Side-chain choices in a minibinder for L-fucose mutarotase

This site on L-fucose mutarotase poses a problem of mixed chemistry. Its helices and loops present leucines, prolines and an alanine among charged and polar side chains. A binder has to cover nonpolar surface while compensating any polar group that it takes away from water.

Target sequence: MVVLIGIPRILSPELLHTLAKMGHGDEIVLADANFPSAGCCRHGPIEIRADGLAIPALLEAILQLLPLDAYDPSPVMLMDREPVDKERKLQTPIWEEYDKIVQASHGGATPVKTALIPRFDFYERAKKAFAIVHTGEAALYGNIILKKGVLP

Starting minibinder, 66 residues: GRWDDMTLDEQAQAIEKLAQEYSDYLDRLEALSAANGGLDAAEIARYRRNWQGLFDYMREENRRQQ

The two are predicted to dock like this:
Amino acid sequence: MVVLIGIPRILSPELLHTLAKMGHGDEIVLADANFPSAGCCRHGPIEIRADGLAIPALLEAILQLLPLDAYDPSPVMLMDREPVDKERKLQTPIWEEYDKIVQASHGGATPVKTALIPRFDFYERAKKAFAIVHTGEAALYGNIILKKGVLP
Amino acid sequence: GRWDDMTLDEQAQAIEKLAQEYSDYLDRLEALSAANGGLDAAEIARYRRNWQGLFDYMREENRRQQ
């Protein structure tokens, strides 16, 4: 096998095919190991299994291929902590790792904004996504939604 | 439609169709950016190289499985 420069090899053929088929404004969910992906996908999204992979590596690879929606004020969305976890000041270091990856991949002059979405609103948005990638990500609150860019 | 439900020949055809569709998308992005001061030409070239490499990888894997 010839290794080609710039190919993110962690992307399965199914995931690559899915990314290529997404239209502008379509969304993809990278779901942590605890996310109810099968249940959400019964509502329409393509379910892609990536049980052995962590989200940061997948996110970095996907963003090399998928431009974020410049017209959406927040083309990146995270599942917000439940009130009890906010009260306990539960740390979510994975969110900082995602932000570094997103900003590094972004070519625009304005930093990408990230929205926090309450858990059940996140589920409802996920049910309308083009695809849900179920990963082996073990971090709490590791779920992230990306919105594909539209052409100006 | 799912990728795993396709035969090797259907997958090969899907790869070529997607490669053409994505080339057309990037051509439109490049033209709009040149006209309207959008994305940097280097950034568009980076997306083009990344997708080209991935389609070439998919072509080789499909050929190997034939």

All structures and outcomes described here are predictions from a structural model, plausible but untested by experiment. Each mutant is made from the best design so far, the incumbent, and compared with it. Substitutions are always in the binder.

Mutant 1. L26F replaces a leucine in helix 1 whose contacts are unknown, because the starting design cannot be placed reliably on the target. The mutant ranks far better and becomes the incumbent. F26 lies against target L151, and the larger ring probably helps settle the binder on this nonpolar side chain.

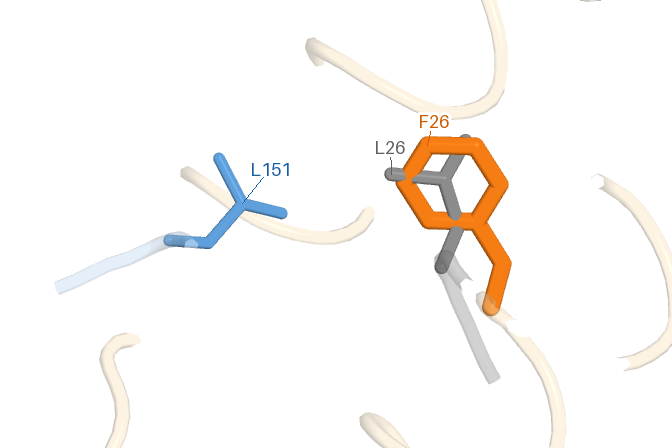
L26F beside target L151, with the old side chain in gray, the new one in orange and the target in blue. These views use one predicted model apiece and draw its polar contacts as dashes; some don't hold up in repeat predictions, and the text doesn't count them.

Mutant 2. Y22F removes the hydroxyl from a helix 1 tyrosine that rests on target A20 and hydrogen-bonds to its backbone. Predicted binding is reduced, so Y22 stays. Phenylalanine still covers A20 but cannot make the hydrogen bond, which suggests that the hydroxyl contributes something beyond the ring.

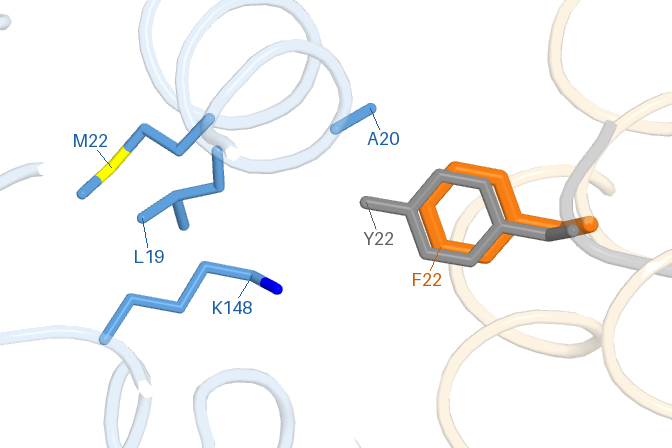
Y22F with target L19, A20, M22 and K148.

Mutant 3. Y22I puts a branched aliphatic side chain in place of the same tyrosine at target A20. This mutant ranks far worse and is set aside. Isoleucine touches A20 without the hydrogen bond, and the binder shifts. Binder L18 gains target H17, but binder W3 leaves target E14 and binder F26 leaves target L151. The altered shape probably compounds the loss of the hydroxyl.

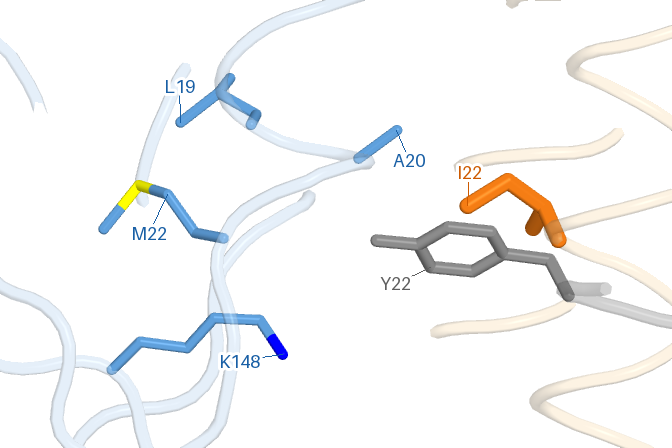
Y22I with target L19, A20, M22 and K148.

Mutant 4. Y47Q changes a helix 2 tyrosine that lies across target Q64, L65, P67 and L151. The result is a far poorer predicted binder, and Y47 is retained. Glutamine keeps L151 and hydrogen-bonds to the Q64 backbone, while binder N50 and W51 lose their bonds to the backbones of target Q64 and L65, respectively. In this incumbent, the new bond apparently cannot make up for the losses.

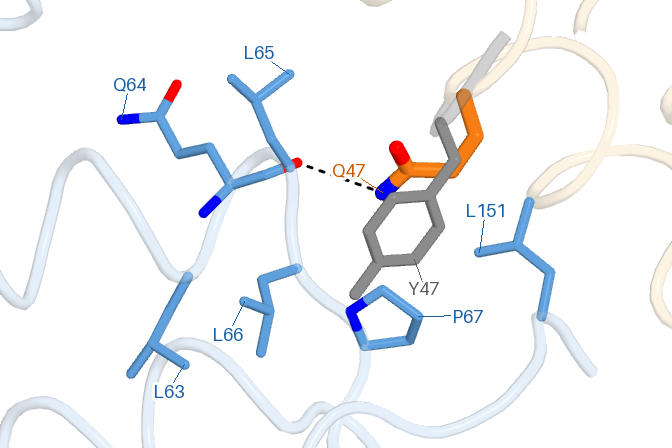
Y47Q among target Q64, L65, P67 and L151.

Mutant 5. A14E adds length and negative charge at a helix 1 alanine that only grazes target H17. Predicted binding is improved, and the substitution joins L26F in the incumbent. The glutamate lies along H17, hydrogen-bonds to it and forms a salt bridge with target K21. The likely benefit is that it engages polar partners which a methyl group cannot.

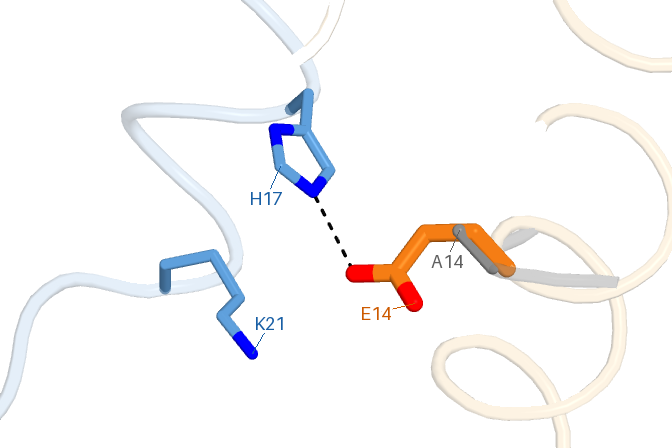
A14E beside target H17 and K21.

Mutant 6. L18V+Y22F shortens a helix 1 leucine that contacts target A20 and K21, and removes the hydroxyl bonded to the A20 backbone. The pair ranks worse and is dropped. V18 only skims target H17, A20 and K21, and F22 keeps just its nonpolar contact, although binder M58 gains target P13. Y22F was already unfavorable alone, so the valine's share is uncertain.

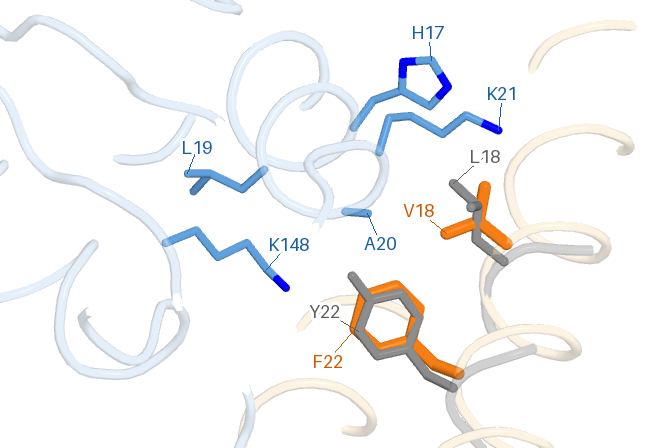
L18V+Y22F with target H17, A20 and K21.

Mutant 7. Y22M+Y47V replaces both the tyrosine at target A20 and the one spanning target L65, P67 and L151. Predicted binding is greatly reduced, and the incumbent stands. M22 scarcely reaches A20, and V47 retains only L65. The binder moves, breaking the salt bridge to target K21 and parting binder L54 and M58 from target L65 and L16. Losing both rings may unseat it, but their effects cannot be separated here.

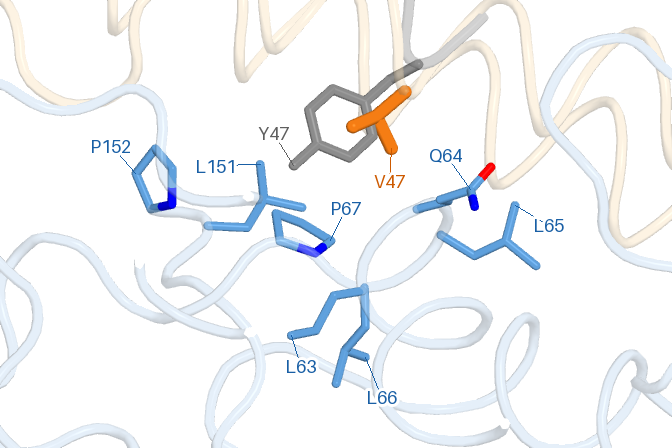
The Y47V substitution with target L65, P67 and L151.

Mutant 8. E14T+Y47S shortens the glutamate that engages target H17 and K21, along with the tyrosine on target L65, P67 and L151. It ranks far worse, and neither change is kept. T14 merely brushes H17, and S47 contacts target P152 instead. Binder L18, F26 and L39 also lose target K21, L151 and P152, respectively. Lost reach in separate parts of the interface is a plausible cause, with neither substitution singled out.

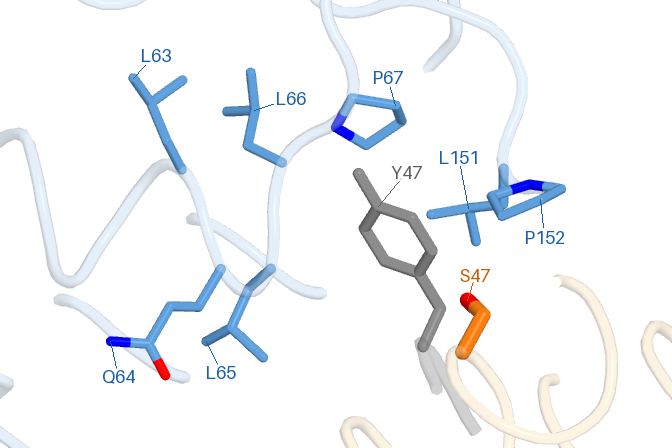
The Y47S substitution with target L65, P67, L151 and P152.

Mutant 9. Y22M alone exchanges the tyrosine bonded to target A20 for a flexible, nonpolar chain. It is predicted to impair binding and is not carried forward. Methionine contacts A20 without the hydrogen bond. Binder E14 and L18 lose target K21, with L18 meeting target H17, and binder I44 takes over from F26 at target L151. Nonpolar contact alone seems insufficient to hold the neighboring residues in place.

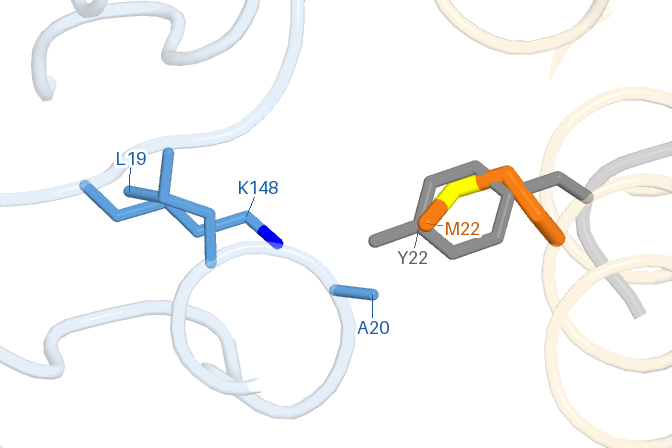
Y22M with target L19, A20 and K148.

Mutant 10. L18A trims the leucine lying against target A20 and K21 to a methyl group. The mutant is a far poorer predicted binder, so L18 remains. Alanine hardly reaches A20, and binder E14 no longer lies snugly against target H17. The leucine probably both fills space and supports the polar contacts one helical turn away.

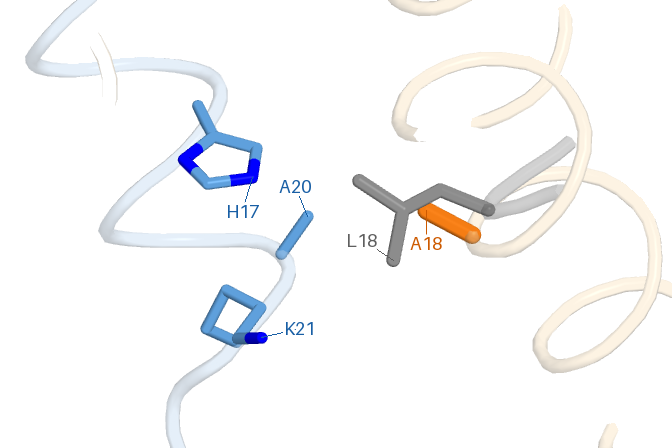
L18A with target H17, A20 and K21.

Mutant 11. L18N replaces that leucine on target A20 and K21 with a polar side chain of roughly similar size. Predicted binding is sharply reduced, leaving the incumbent in place. Asparagine makes only glancing contact with target H17, A20 and K21, and the binder shifts. Together with the alanine result, this suggests that position 18 needs both bulk and nonpolar character.

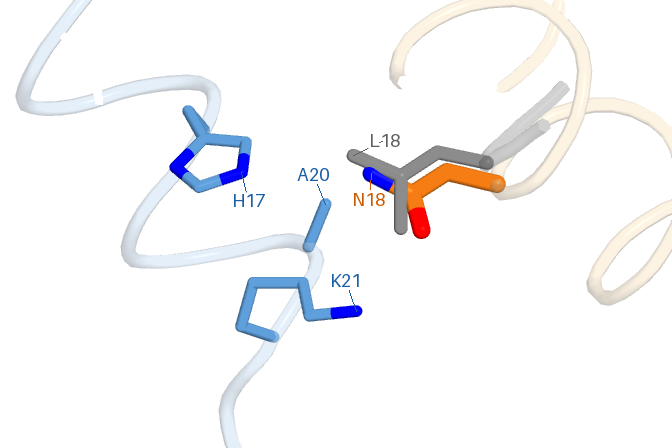
L18N with target H17, A20 and K21.

Mutant 12. Y22Q puts an amide where tyrosine covers target A20 and bonds to its backbone. It ranks worse and is discarded. Glutamine preserves the hydrogen bond but not the packing. The binder repositions, bringing its R2 to the backbone of target E47 and its Y25 to target P67 and K148, while losing contacts that include the salt bridge to target K21. Tyrosine's advantage is probably that it supplies packing and a hydrogen bond together.

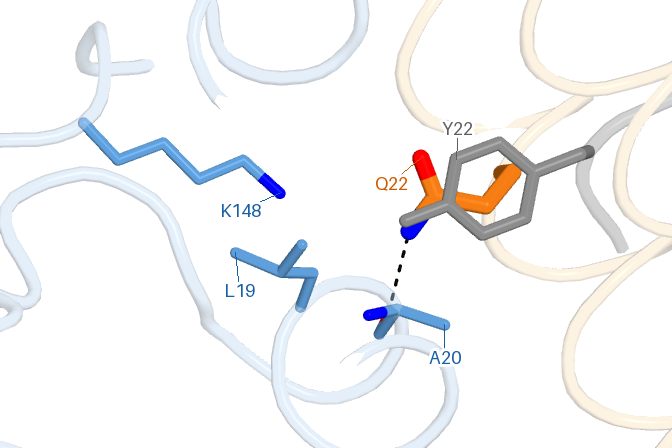
Y22Q with target L19, A20 and K148.

Mutant 13. Y47Q, now in an incumbent carrying A14E, replaces the ring on target L65, P67 and L151. Predicted binding is essentially unchanged, and Y47 stays. Glutamine again contacts L151 and bonds to the backbone of target Q64, and binder W51 again loses its bond to L65, but this time binder N50 loses nothing. The contacts do not fully explain the contrast with mutant 4. Perhaps the added glutamate makes the interface more tolerant.

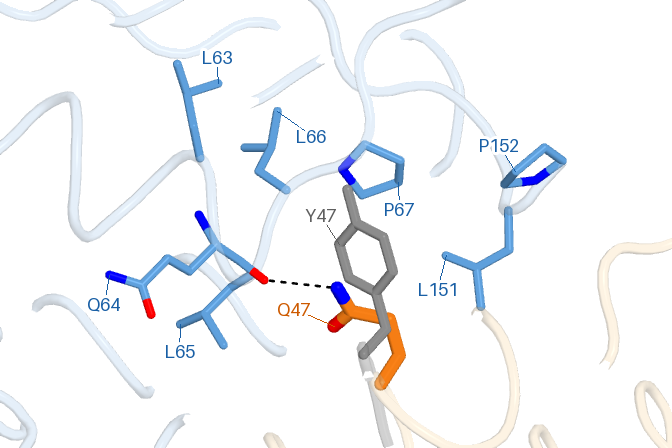
Y47Q among target Q64, L65, P67 and L151.

Mutant 14. Y47F takes the hydroxyl off the same tyrosine over target L65, P67 and L151. The mutant ranks about level with the incumbent, which is retained. Phenylalanine lies along target Q64, L65, L66 and P67. Unlike binder Y22, this tyrosine makes no hydrogen bond to the target, which may be why its hydroxyl is dispensable.

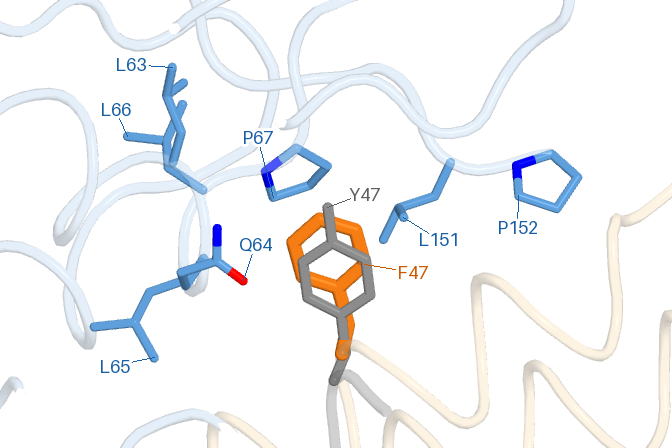
Y47F among target Q64, L65, L66 and P67.

Mutant 15. W51M+Y57D alters two aromatics in helix 2. The tryptophan contacts target L19, A20 and L65 and bonds to the L65 backbone, while the tyrosine meets target L4 and L16. The pair is predicted to impair binding severely and is dropped. M51 keeps only nonpolar contact with L65, and D57 finds no lasting partner. The binder shifts, losing contacts at target K21, L151 and P152. Uncovering the leucines is a likely cost, though either change could dominate.

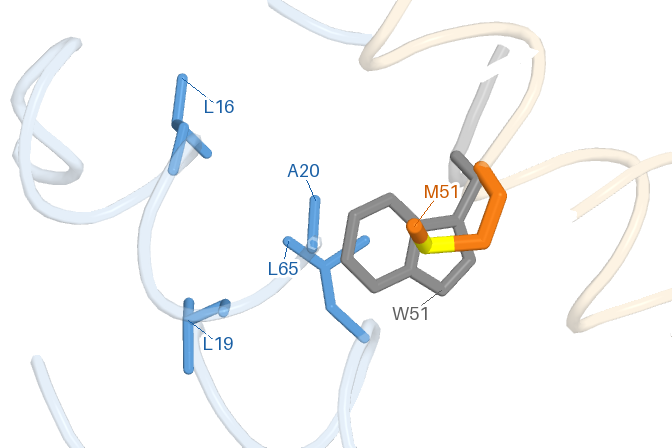
The W51M substitution with target L16, L19, A20 and L65.

Mutant 16. D40H+L54A changes a loop aspartate that just brushes target P152 and a helix 2 leucine set against target L16 and L65. This mutant ranks far better, and both substitutions enter the incumbent. H40 rests on P152 as binder L39 leaves it. A54 still contacts L16 and L65, and binder M58 and E61 gain target P13. The histidine ring may suit the proline, and alanine may let the helix sit closer, but neither is tested alone.

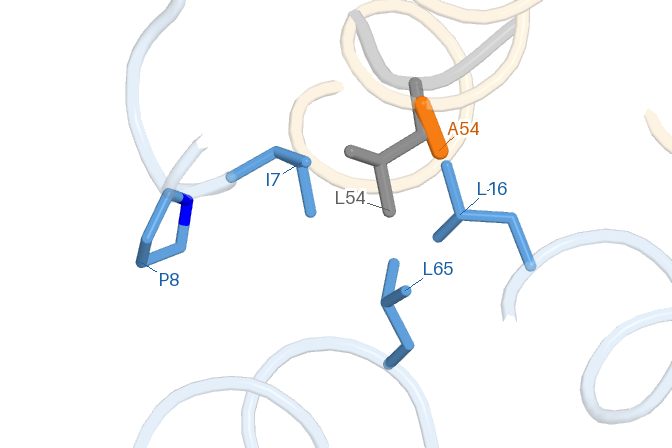
The L54A substitution with target I7, P8, L16 and L65.

Mutant 17. E61Y places a ring where a helix 2 glutamate touches target P13. Predicted binding is about the same, so E61 is kept. Tyrosine also contacts P13, while binder M58 loses that proline and binder F55 gains target A20. These changes may simply offset one another.

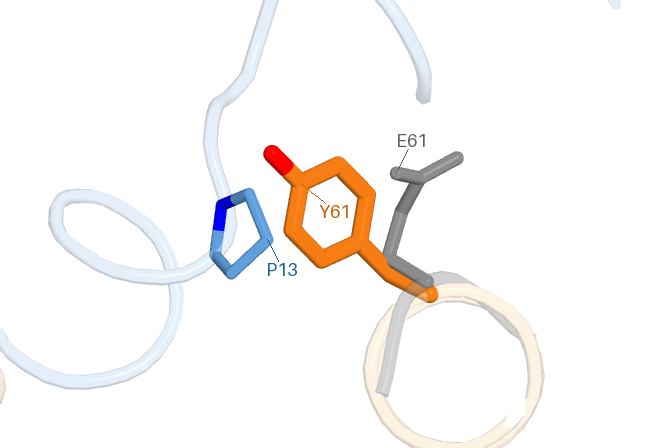
E61Y beside target P13.

Mutant 18. L29A shortens a helix 1 leucine that leans on target L151. The mutant is neither a better nor a poorer predicted binder, and the incumbent holds. A29 only grazes target P152, and binder F26 loses L151. However, binder Y22 now reaches L151, and binder Y25 hydrogen-bonds to the backbones of L151 and P152, so these neighbors appear to compensate.

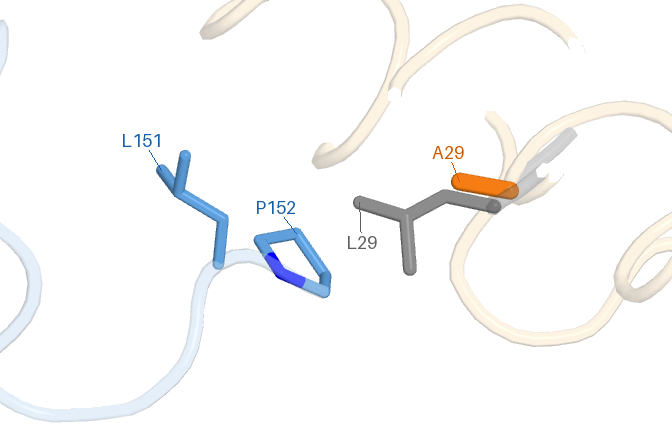
L29A beside target L151 and P152.

The best design overall is mutant 16, which carries A14E+L26F+D40H+L54A. It ranks far better than the start, and its interface is predicted with confidence.

Final sequence: GRWDDMTLDEQAQEIEKLAQEYSDYFDRLEALSAANGGLHAAEIARYRRNWQGAFDYMREENRRQQ

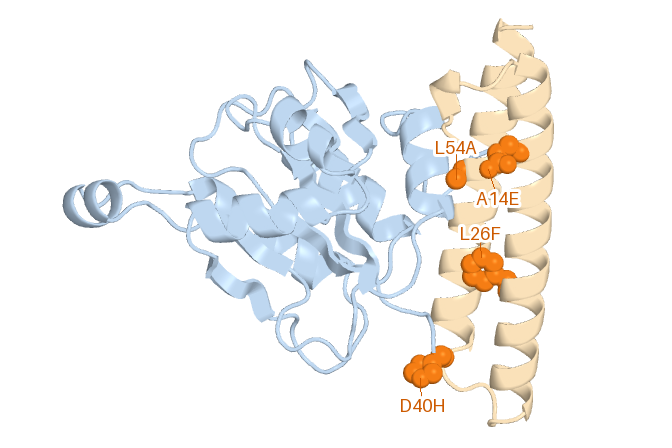
The final complex, with the target in pale blue, the binder in pale orange and the side chains that differ from the start as orange spheres.

The predictions favor a binder that covers the target's nonpolar surface and pairs with the polar groups beside it. On binder helix 1, that means leucine at 18 against target A20 and K21, tyrosine at 22 for both packing and a backbone hydrogen bond at target A20, and phenylalanine at 26 against target L151. Glutamate at binder position 14 complements target H17 and K21.

On binder helix 2, tyrosine or phenylalanine at 47 suits the surface around target L65 and P67, whereas glutamine is tolerated in only one of the two backgrounds tried. Binder W51 covers target L19, A20 and L65, and binder Y57 and M58 cover target P13 and L16, although W51 and Y57 are tested only together. A small residue at binder position 54 and histidine at loop position 40 are likewise favored as a pair. Binder positions 29 and 61 each tolerate the alternative tried.

In the binder, the predictions argue against cutting position 18 down to alanine or making it polar, giving up either the ring or the hydroxyl at 22, and stripping the aromatics from 51 and 57 together.